Minibinder design against a putative nickel-responsive regulator from Thermoprotei

Target sequence: MKKPVKFGIYLPEDLARELGECMKITGIRKRSKIIQEALRLFIVEHRWKTVGKASGVIGVVYNHEVRGVDEALTDIQHEYLDIIVSTVHVHLDKEKCMLAIIVRGDTGRIKELLSNIMNIKGVLITRPMLLETS

Starting binder: NDDRAVLSYAKNRIRLYRRLLAHKERRIRRLRRSSSSGGSRGRRRRRRIRRHLRRIIRFLRQLLREAKARGFPREMREINRLLKRAYRLLRRLQ

In silico complex, binder last:
């Protein structure tokens, strides 16, 4: 018999509101259920081998009004010139920008880049997509 | 055939490096105007900018060798212009 694990989380007010809307749209009535599904997707998306090479895209959505976020994102690109091929930057609205980073190279370096981006204050979403691995 | 793929890759890297250098140039201008740029925070910021400029120079030089080996004269000229810009920025950071 499996034992469930229980813990509490903090959600920003806007994210909590969006969660509620998502539950209405999907018809999922329990927060634990939708969170479990979201976690399964996140875990699968970040399950990479640390050895070998990969090609792919890292998608980033961030709040460009957060002080220092643009500089942090630019500085991190300088740290990963060995694996970054190209970037595309798009303003989405008054607060949000999208940055697409085309990567090719060492999988461990790509994973490190992904982790460092996720920890930048102002980054809202970071989505990796590996398209080719060796 | 392979030359098309290599050329496309070179063009993408040149565009990326040009944008990153432009961003660093703007940061250097702001830093030089600031009266507080001589403190420990300013020294750390200048060290980071120098490190990043040296890294981009290293990658530009590698790209130049590749463009020379493949015979891409237009891209070679663009890379040399970016190298001159990067070295100039290093001097201005002194």
């Amino acid at each position: 018999m499996k034992k469930p694990v229980k813990f509490g989380i903090y959600l920003p007010e806007d994210l909590a509101r969006e969660l509620g809307e998502c539950m209405k749209i999907t018809g999922i009535r329990k927060r634990s259920k939708i969170i479990q599904e979201a976690l399964r997707l996140f875990i699968v998306e970040h399950r990479w081998k640390t050895v070998g090479k990969a090609s792919g895209v890292i998608g980033v959505v961030y709040n460009h009004e957060v002080r220092g976020v643009d500089e942090a994102l630019t500085d991190i690109q300088h740290e990963y010139l060995d694996i970054i091929v190209s970037t595309v930057h798009v303003h989405l609205d008054k607060e949000k920008c999208m940055l697409a980073i085309i990567v090719r190279g060492d999988t461990g370096r790509i994973k490190e880049l992904l982790s460092n981006i996720m920890n930048i204050k102002g980054v809202l979403i970071t989505r990796p997509m590996l398209l080719e691995t060796s | 055939n392979d030359d098309r793929a290599v050329l496309s890759y070179a063009k993408n890297r040149i565009r990326l490096y040009r944008r990153l250098l432009a961003h660093k140039e703007r940061r250097i201008r702001r830093l030089r105007r600031s009266s507080s740029s001589g403190g420990s925070r300013g020294r750390r910021r200048r060290r980071r900018i120098r490190r990043h400029l040296r890294r981009i120079i290293r990658f530009l030089r590698q790209l130049l060798r590749e463009a020379k080996a493949r015979g891409f004269p237009r891209e070679m000229r663009e890379i040399n212009r970016l190298l001159k810009r990067a070295y100039r920025l290093l001097r201005r950071l002194q």

All structures and binding outcomes here are computed predictions, and none comes from an assay.

1. The candidate carries R19Q, K24H and R48H. In the starting binder, Arg19 hydrogen-bonds to target Thr87, Lys24 forms a salt bridge with Asp75 and rests against His78, and Arg48 grazes Asp75. Predicted affinity is greatly decreased relative to the start, which remains the incumbent. His24 hydrogen-bonds to target His78, but the salt bridge is gone, Gln19 hardly reaches Thr87, and His48 makes no lasting contact. Shortening these long, charged side chains probably costs both reach and attraction.

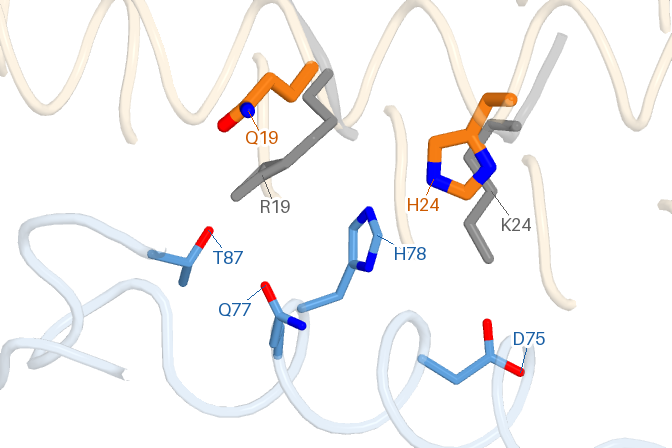
K24H and R19Q near target Asp75, Gln77, His78 and Thr87, with old side chains gray, new ones orange and target residues blue. Here and below, any dashes link polar atoms that lie close in one sampled model; some don't hold up in repeat predictions, and the text doesn't count them.

2. H23Y replaces a first-helix histidine lying against target Thr74, and H52Y a second-helix histidine that touches Asp75 and His78 and hydrogen-bonds to Glu79. Modelled affinity turns out much lower. The tyrosines keep the packing, but the Glu79 bond disappears, as does binder Arg27's salt bridge to Asp75. One or both larger rings may disturb the nearby polar pairings.

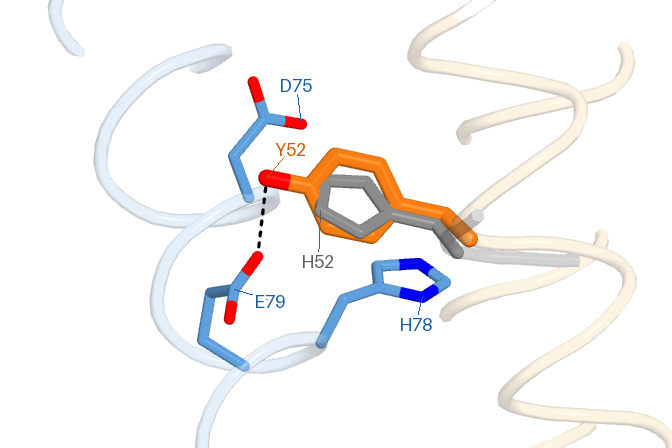
H52Y beside target Asp75, His78 and Glu79.

3. The replacements are R13K, K24H and R55Q. Binder Arg13 hydrogen-bonds to the backbone of target Leu81, Lys24 pairs with Asp75, and Arg55 bonds to the backbone of His78 and Glu79. Against the incumbent, predicted binding is far weaker. Lys13 bonds to the backbone of Leu81 and Ile84, but His24 again gives up Asp75, and Gln55 only brushes His78. Losing arginine's backbone bonds at 55 may outweigh any relief from removing its charge near target Arg109.

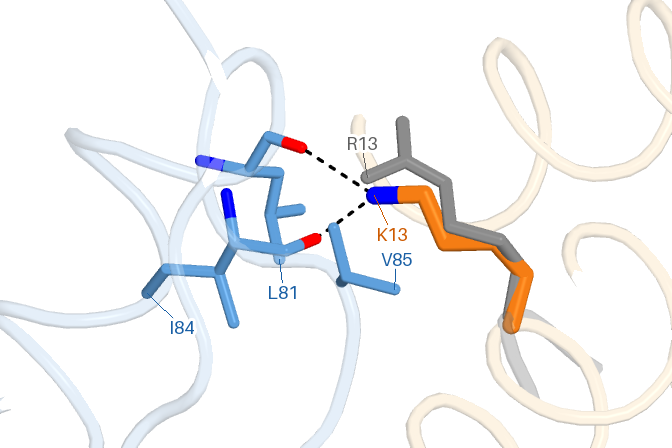
R13K beside target Leu81, Ile84 and Val85.

4. R27K alters the binder's salt bridges to target Glu71 and Asp75, and F59Y a ring resting on Leu81 and Asp82. The pair is predicted to weaken binding sharply. Both new residues keep their predecessors' contacts, although binder Ile56 leaves Leu81. The contacts do not explain so large a drop.

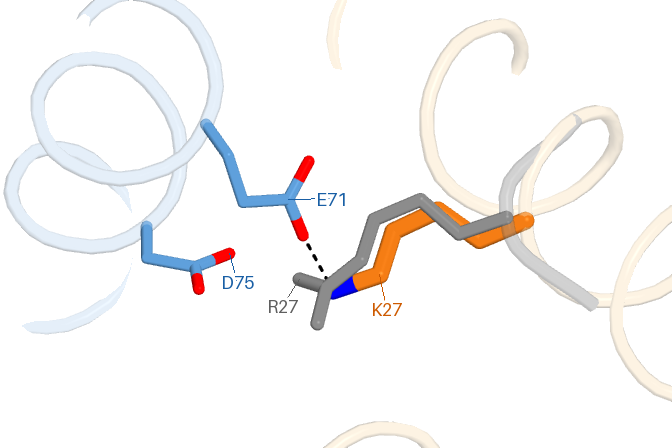
R27K beside target Glu71 and Asp75.

5. This candidate combines L20A, R55Y and I56M. Binder Leu20 sits against target Gln77 and His78, Arg55 holds the backbone of His78 and Glu79, and Ile56 touches Leu81. Computed affinity is decreased relative to the incumbent. Met56 keeps Leu81, but Ala20 reaches only His78 and Tyr55 loses the backbone bonds. New contacts from binder His23, Lys24 and Arg48 apparently fail to compensate.

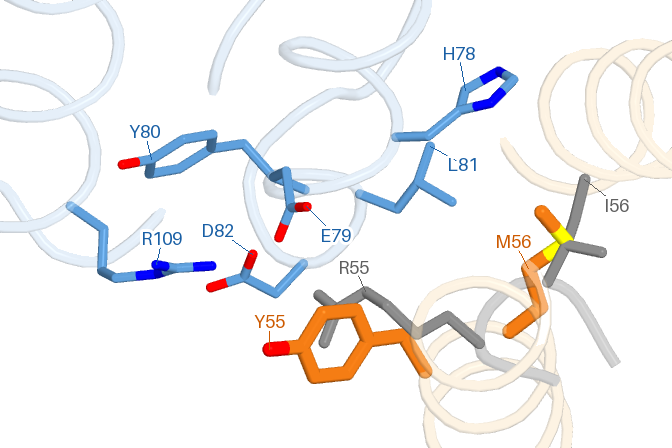
R55Y and I56M near target His78, Glu79, Leu81 and Arg109.

6. L20F changes the binder leucine against target Gln77 and His78, while R51F changes an arginine paired with Glu79. Predicted affinity turns out far lower. The binder cannot be placed reliably, so the new contacts are unknown. Crowding at 20 and the loss of charge at 51 are both plausible causes.

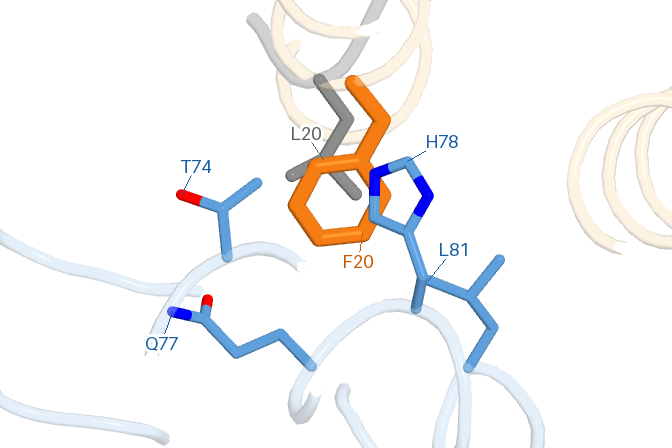
L20F with target Thr74, Gln77, His78 and Leu81.

7. Next come N12A, K24D and R48K. Binder Asn12 touches target Ser86, Lys24 pairs with Asp75 and contacts His78, and Arg48 skims Asp75. Against the incumbent, modelled binding is stronger, and all three replacements carry forward. Asp24 hydrogen-bonds to target His78, while Lys48 takes over the Asp75 salt bridge. Binder His23 gains a bond to Glu71, and Ala12 has little contact. The benefit may come from giving His78 an acidic partner while keeping Asp75 paired, though no replacement is tested alone.

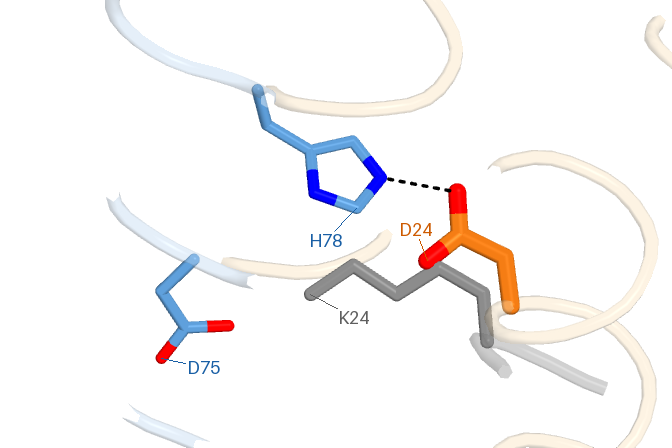
K24D beside target Asp75 and His78.

8. The new incumbent receives L20M and R55H. Its Leu20 touches target His78, and its Arg55 bonds to the backbone of His78 and Glu79. These replacements are predicted to weaken binding greatly. Met20 spreads over Gln77, His78 and Leu81, but His55 keeps only the His78 bond, and binder His23 loses its bond to Glu71. Histidine probably cannot span the backbone as arginine does.

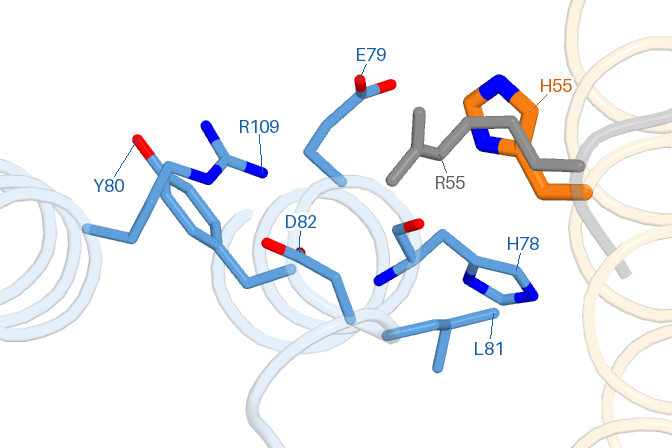
R55H near target His78, Glu79, Leu81 and Arg109.

9. The candidate carries Y17W, R27Y and I56T. Binder Tyr17 lies on target Leu81, Arg27 pairs with Glu71 and Asp75, and Ile56 contacts His78. Expected affinity is greatly decreased relative to the incumbent. Trp17 still meets Leu81, but Tyr27 forfeits the salt bridges and Thr56 makes only faint contact. Added bulk at 17 and 27, or thinner nonpolar packing at 56, could be responsible.

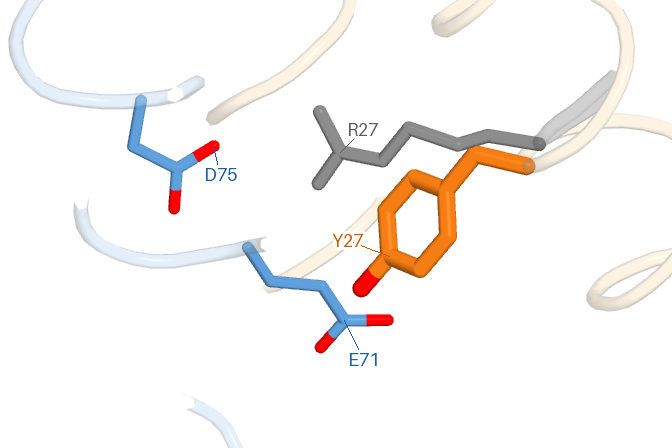
R27Y beside target Glu71 and Asp75.

10. L20F and H23Y return together. Binder Leu20 touches target His78, while His23 rests on Thr74 and hydrogen-bonds to Glu71. Computed affinity turns out much lower. Phe20 contacts Thr74, Gln77, His78 and Leu81, yet Tyr23 lacks the Glu71 bond and binder Asp24 loses its bond to His78. Large rings a helical turn apart may gain surface contact at the expense of polar geometry.

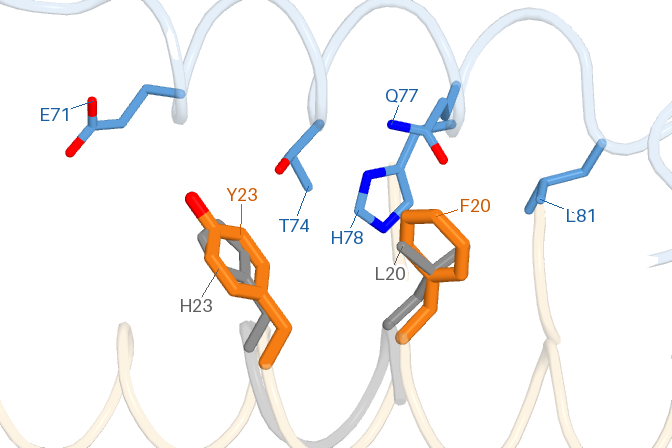
L20F and H23Y near target Glu71, Thr74, Gln77, His78 and Leu81.

11. D24E lengthens the binder acid bonded to target His78, and H52Y enlarges the ring against Asp75 and His78. Predicted binding is roughly equivalent to that of the incumbent, which stays. Glu24 keeps the His78 bond and Tyr52 adds one to Glu79, while binder Arg55 loses some contact with Glu79. Tyr52 can therefore be accommodated, which casts suspicion on H23Y in candidate 2, although the background differs.

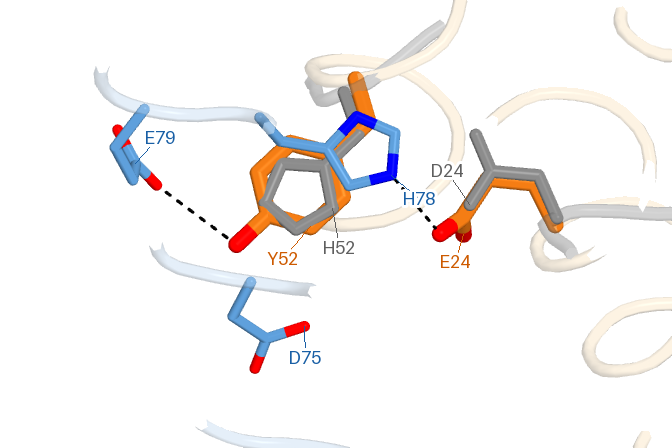
H52Y and D24E beside target Asp75, His78 and Glu79.

12. The replacements are A12G, L16Y and F59L. Binder Ala12 grazes target Val85 and Ser86, Leu16 rests on Ile84, and Phe59 covers Leu81 and Asp82. Together they weaken modelled binding sharply. Tyr16 bonds to Gln77 and touches Leu81, Ile84 and Thr87, but Gly12 loses contact, Leu59 leaves Asp82, and binder Tyr17 leaves Leu81. Packing around Leu81 may be disrupted, and glycine may also loosen the first helix.

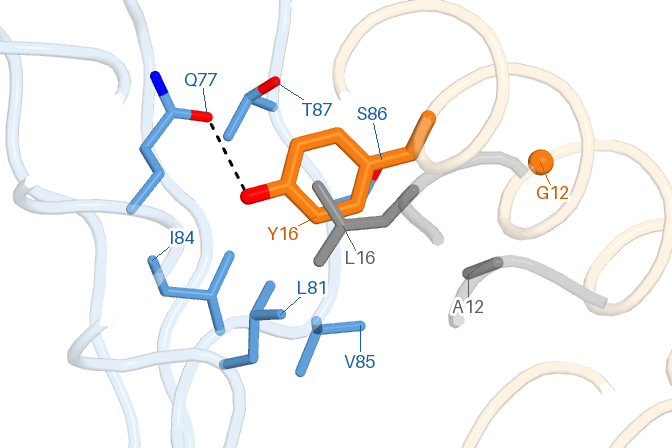
L16Y and A12G near target Gln77, Leu81, Ile84, Val85, Ser86 and Thr87.

13. Y17F removes the hydroxyl from the binder ring on target Leu81, and L20E introduces an acid at the leucine touching His78. Predicted affinity is far below the incumbent's. No trustworthy binding arrangement emerges. A likely difficulty is burying a charge where leucine offers a nonpolar surface, though Y17F could contribute.

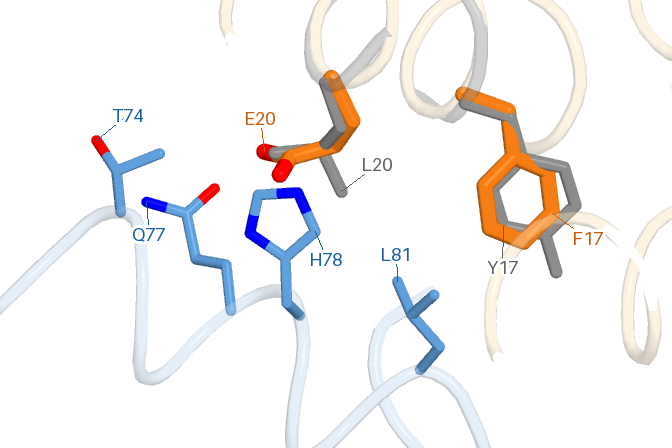
L20E and Y17F, laid onto the earlier design's pose, with target Thr74, Gln77, His78 and Leu81.

14. This candidate pairs R13E with L20V. In the incumbent, Arg13 brushes target Val85 and Leu20 contacts His78. Modelled affinity turns out much lower. The binder adopts a different position, with Val20 still on His78 but Glu13 now faintly touching Thr74. Charge reversal near the target's Leu81–Ile84 loop, perhaps with poorer packing from valine, may destabilize the earlier arrangement.

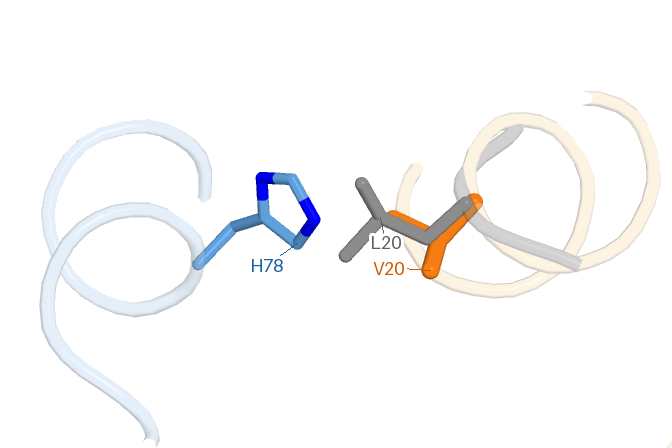
L20V beside target His78, with the old binder laid onto the new pose.

15. L20Y, R51K and F59I change binder residues that respectively touch target His78, skim Glu79, and cover Leu81 and Asp82. Against the incumbent, computed binding is far weaker. Tyr20 bonds to Gln77 and reaches Leu81, Lys51 remains marginal, and Ile59 loses Asp82. Binder His23 loses its bond to Glu71, while Asp24 and Arg55 lose theirs to His78. As with phenylalanine, a ring at 20 seems to displace neighboring polar contacts.

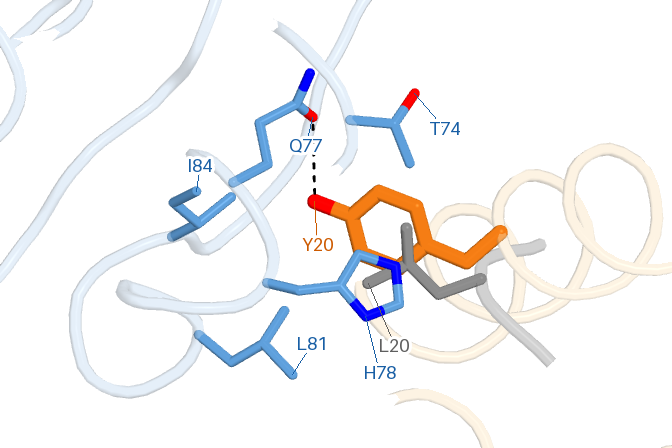
L20Y with target Thr74, Gln77, His78, Leu81 and Ile84.

16. Y17L replaces the binder ring on target Leu81, and H52Y the histidine against Asp75 and His78. The pair is predicted to strengthen binding, and this candidate becomes the incumbent. Leu17 keeps Leu81, while Tyr52 adds packing and a hydrogen bond with Glu79. Binder Arg13 gains a backbone bond to Ile84, Leu16 reaches Leu81, and Leu20 regains Gln77. Since H52Y gives no net gain alongside D24E, the smaller residue at 17 may matter, perhaps by letting the first helix settle closer.

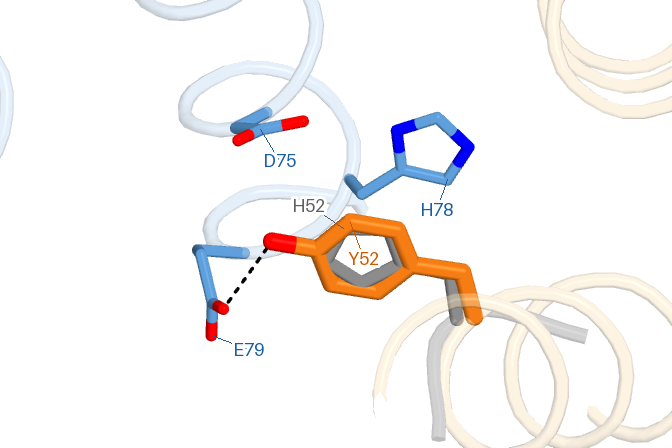
H52Y beside target Asp75, His78 and Glu79.

17. The replacements are R13L and L20Y. Binder Arg13 now bonds to the backbone of target Leu81 and Ile84 and touches Val85, while Leu20 contacts Gln77, His78 and Leu81. Expected affinity is greatly decreased relative to the incumbent. The complex is too uncertain for its contacts to be read. Leucine's side chain cannot supply arginine's hydrogen bonds, and tyrosine may again crowd position 20.

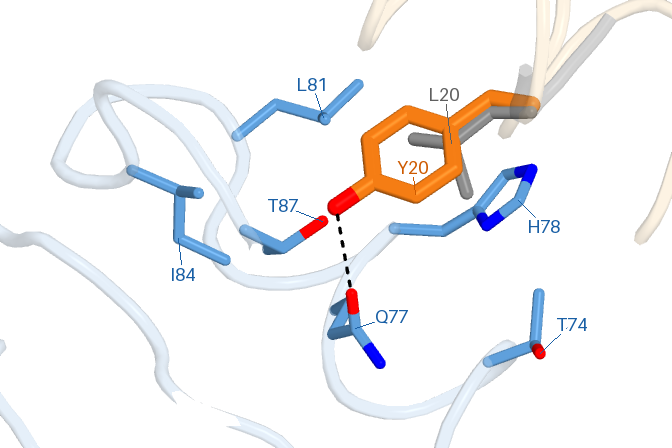
L20Y with target Thr74, Gln77, His78, Leu81, Ile84 and Thr87.

18. R27Q neutralizes the binder arginine paired with target Glu71 and Asp75, and Y52F removes the hydroxyl bonded to Glu79. Predicted affinity turns out essentially unchanged, and the incumbent stays. Gln27 makes no lasting contact, Phe52 keeps the ring's packing, and binder Lys48 gains contact with Asp75 and a salt bridge to Glu71. Lys48 may be covering for Arg27, and the hydroxyl at 52 appears dispensable here.

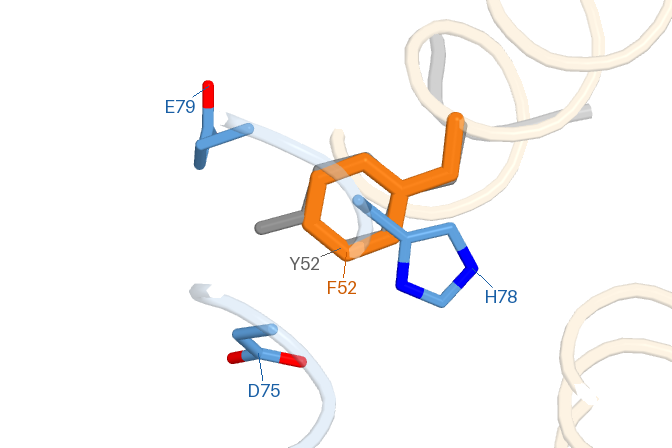
Y52F beside target Asp75, His78 and Glu79.

The best design is candidate 16, which carries N12A, Y17L, K24D, R48K and H52Y. It is predicted to bind more strongly than the start, with a confidently modelled interface.

Final binder: NDDRAVLSYAKARIRLLRRLLAHDERRIRRLRRSSSSGGSRGRRRRRKIRRYLRRIIRFLRQLLREAKARGFPREMREINRLLKRAYRLLRRLQ

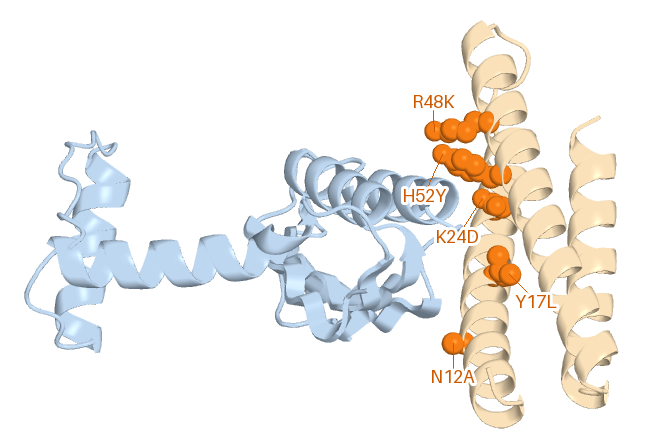
The final complex, with the target pale blue, the binder pale orange and side chains that differ from the start as orange spheres.

The predictions favor compact nonpolar packing around target His78, Leu81 and Ile84, supplied by binder Leu16, Leu17, Leu20 and Ile56. Phe59 covers Leu81 and Asp82, and Tyr9 meets Val85 and Arg104. Every candidate that changes Leu20 or Phe59 fares worse, though each also carries other replacements.

Around this core, the models favor long hydrogen-bond donors: binder Arg13 and Arg55 for the target's backbone, and Arg19 for Gln77 and Thr87. Target His78 suits an acid at binder position 24. The acidic face formed by target Glu71, Asp75 and Glu79 suits positive partners, here Arg27, Lys48 and Arg51, although Arg27 can apparently give way to glutamine when Lys48 covers for it. Position 52 accepts tyrosine or phenylalanine against the same helix.

The predictions argue against large rings at binder positions 20 and 23, an acid at 13 or 20, and giving up arginine at 55. They also discourage adding bulk simply to touch more of the target, since broader contact repeatedly comes with lost hydrogen bonds or packing nearby.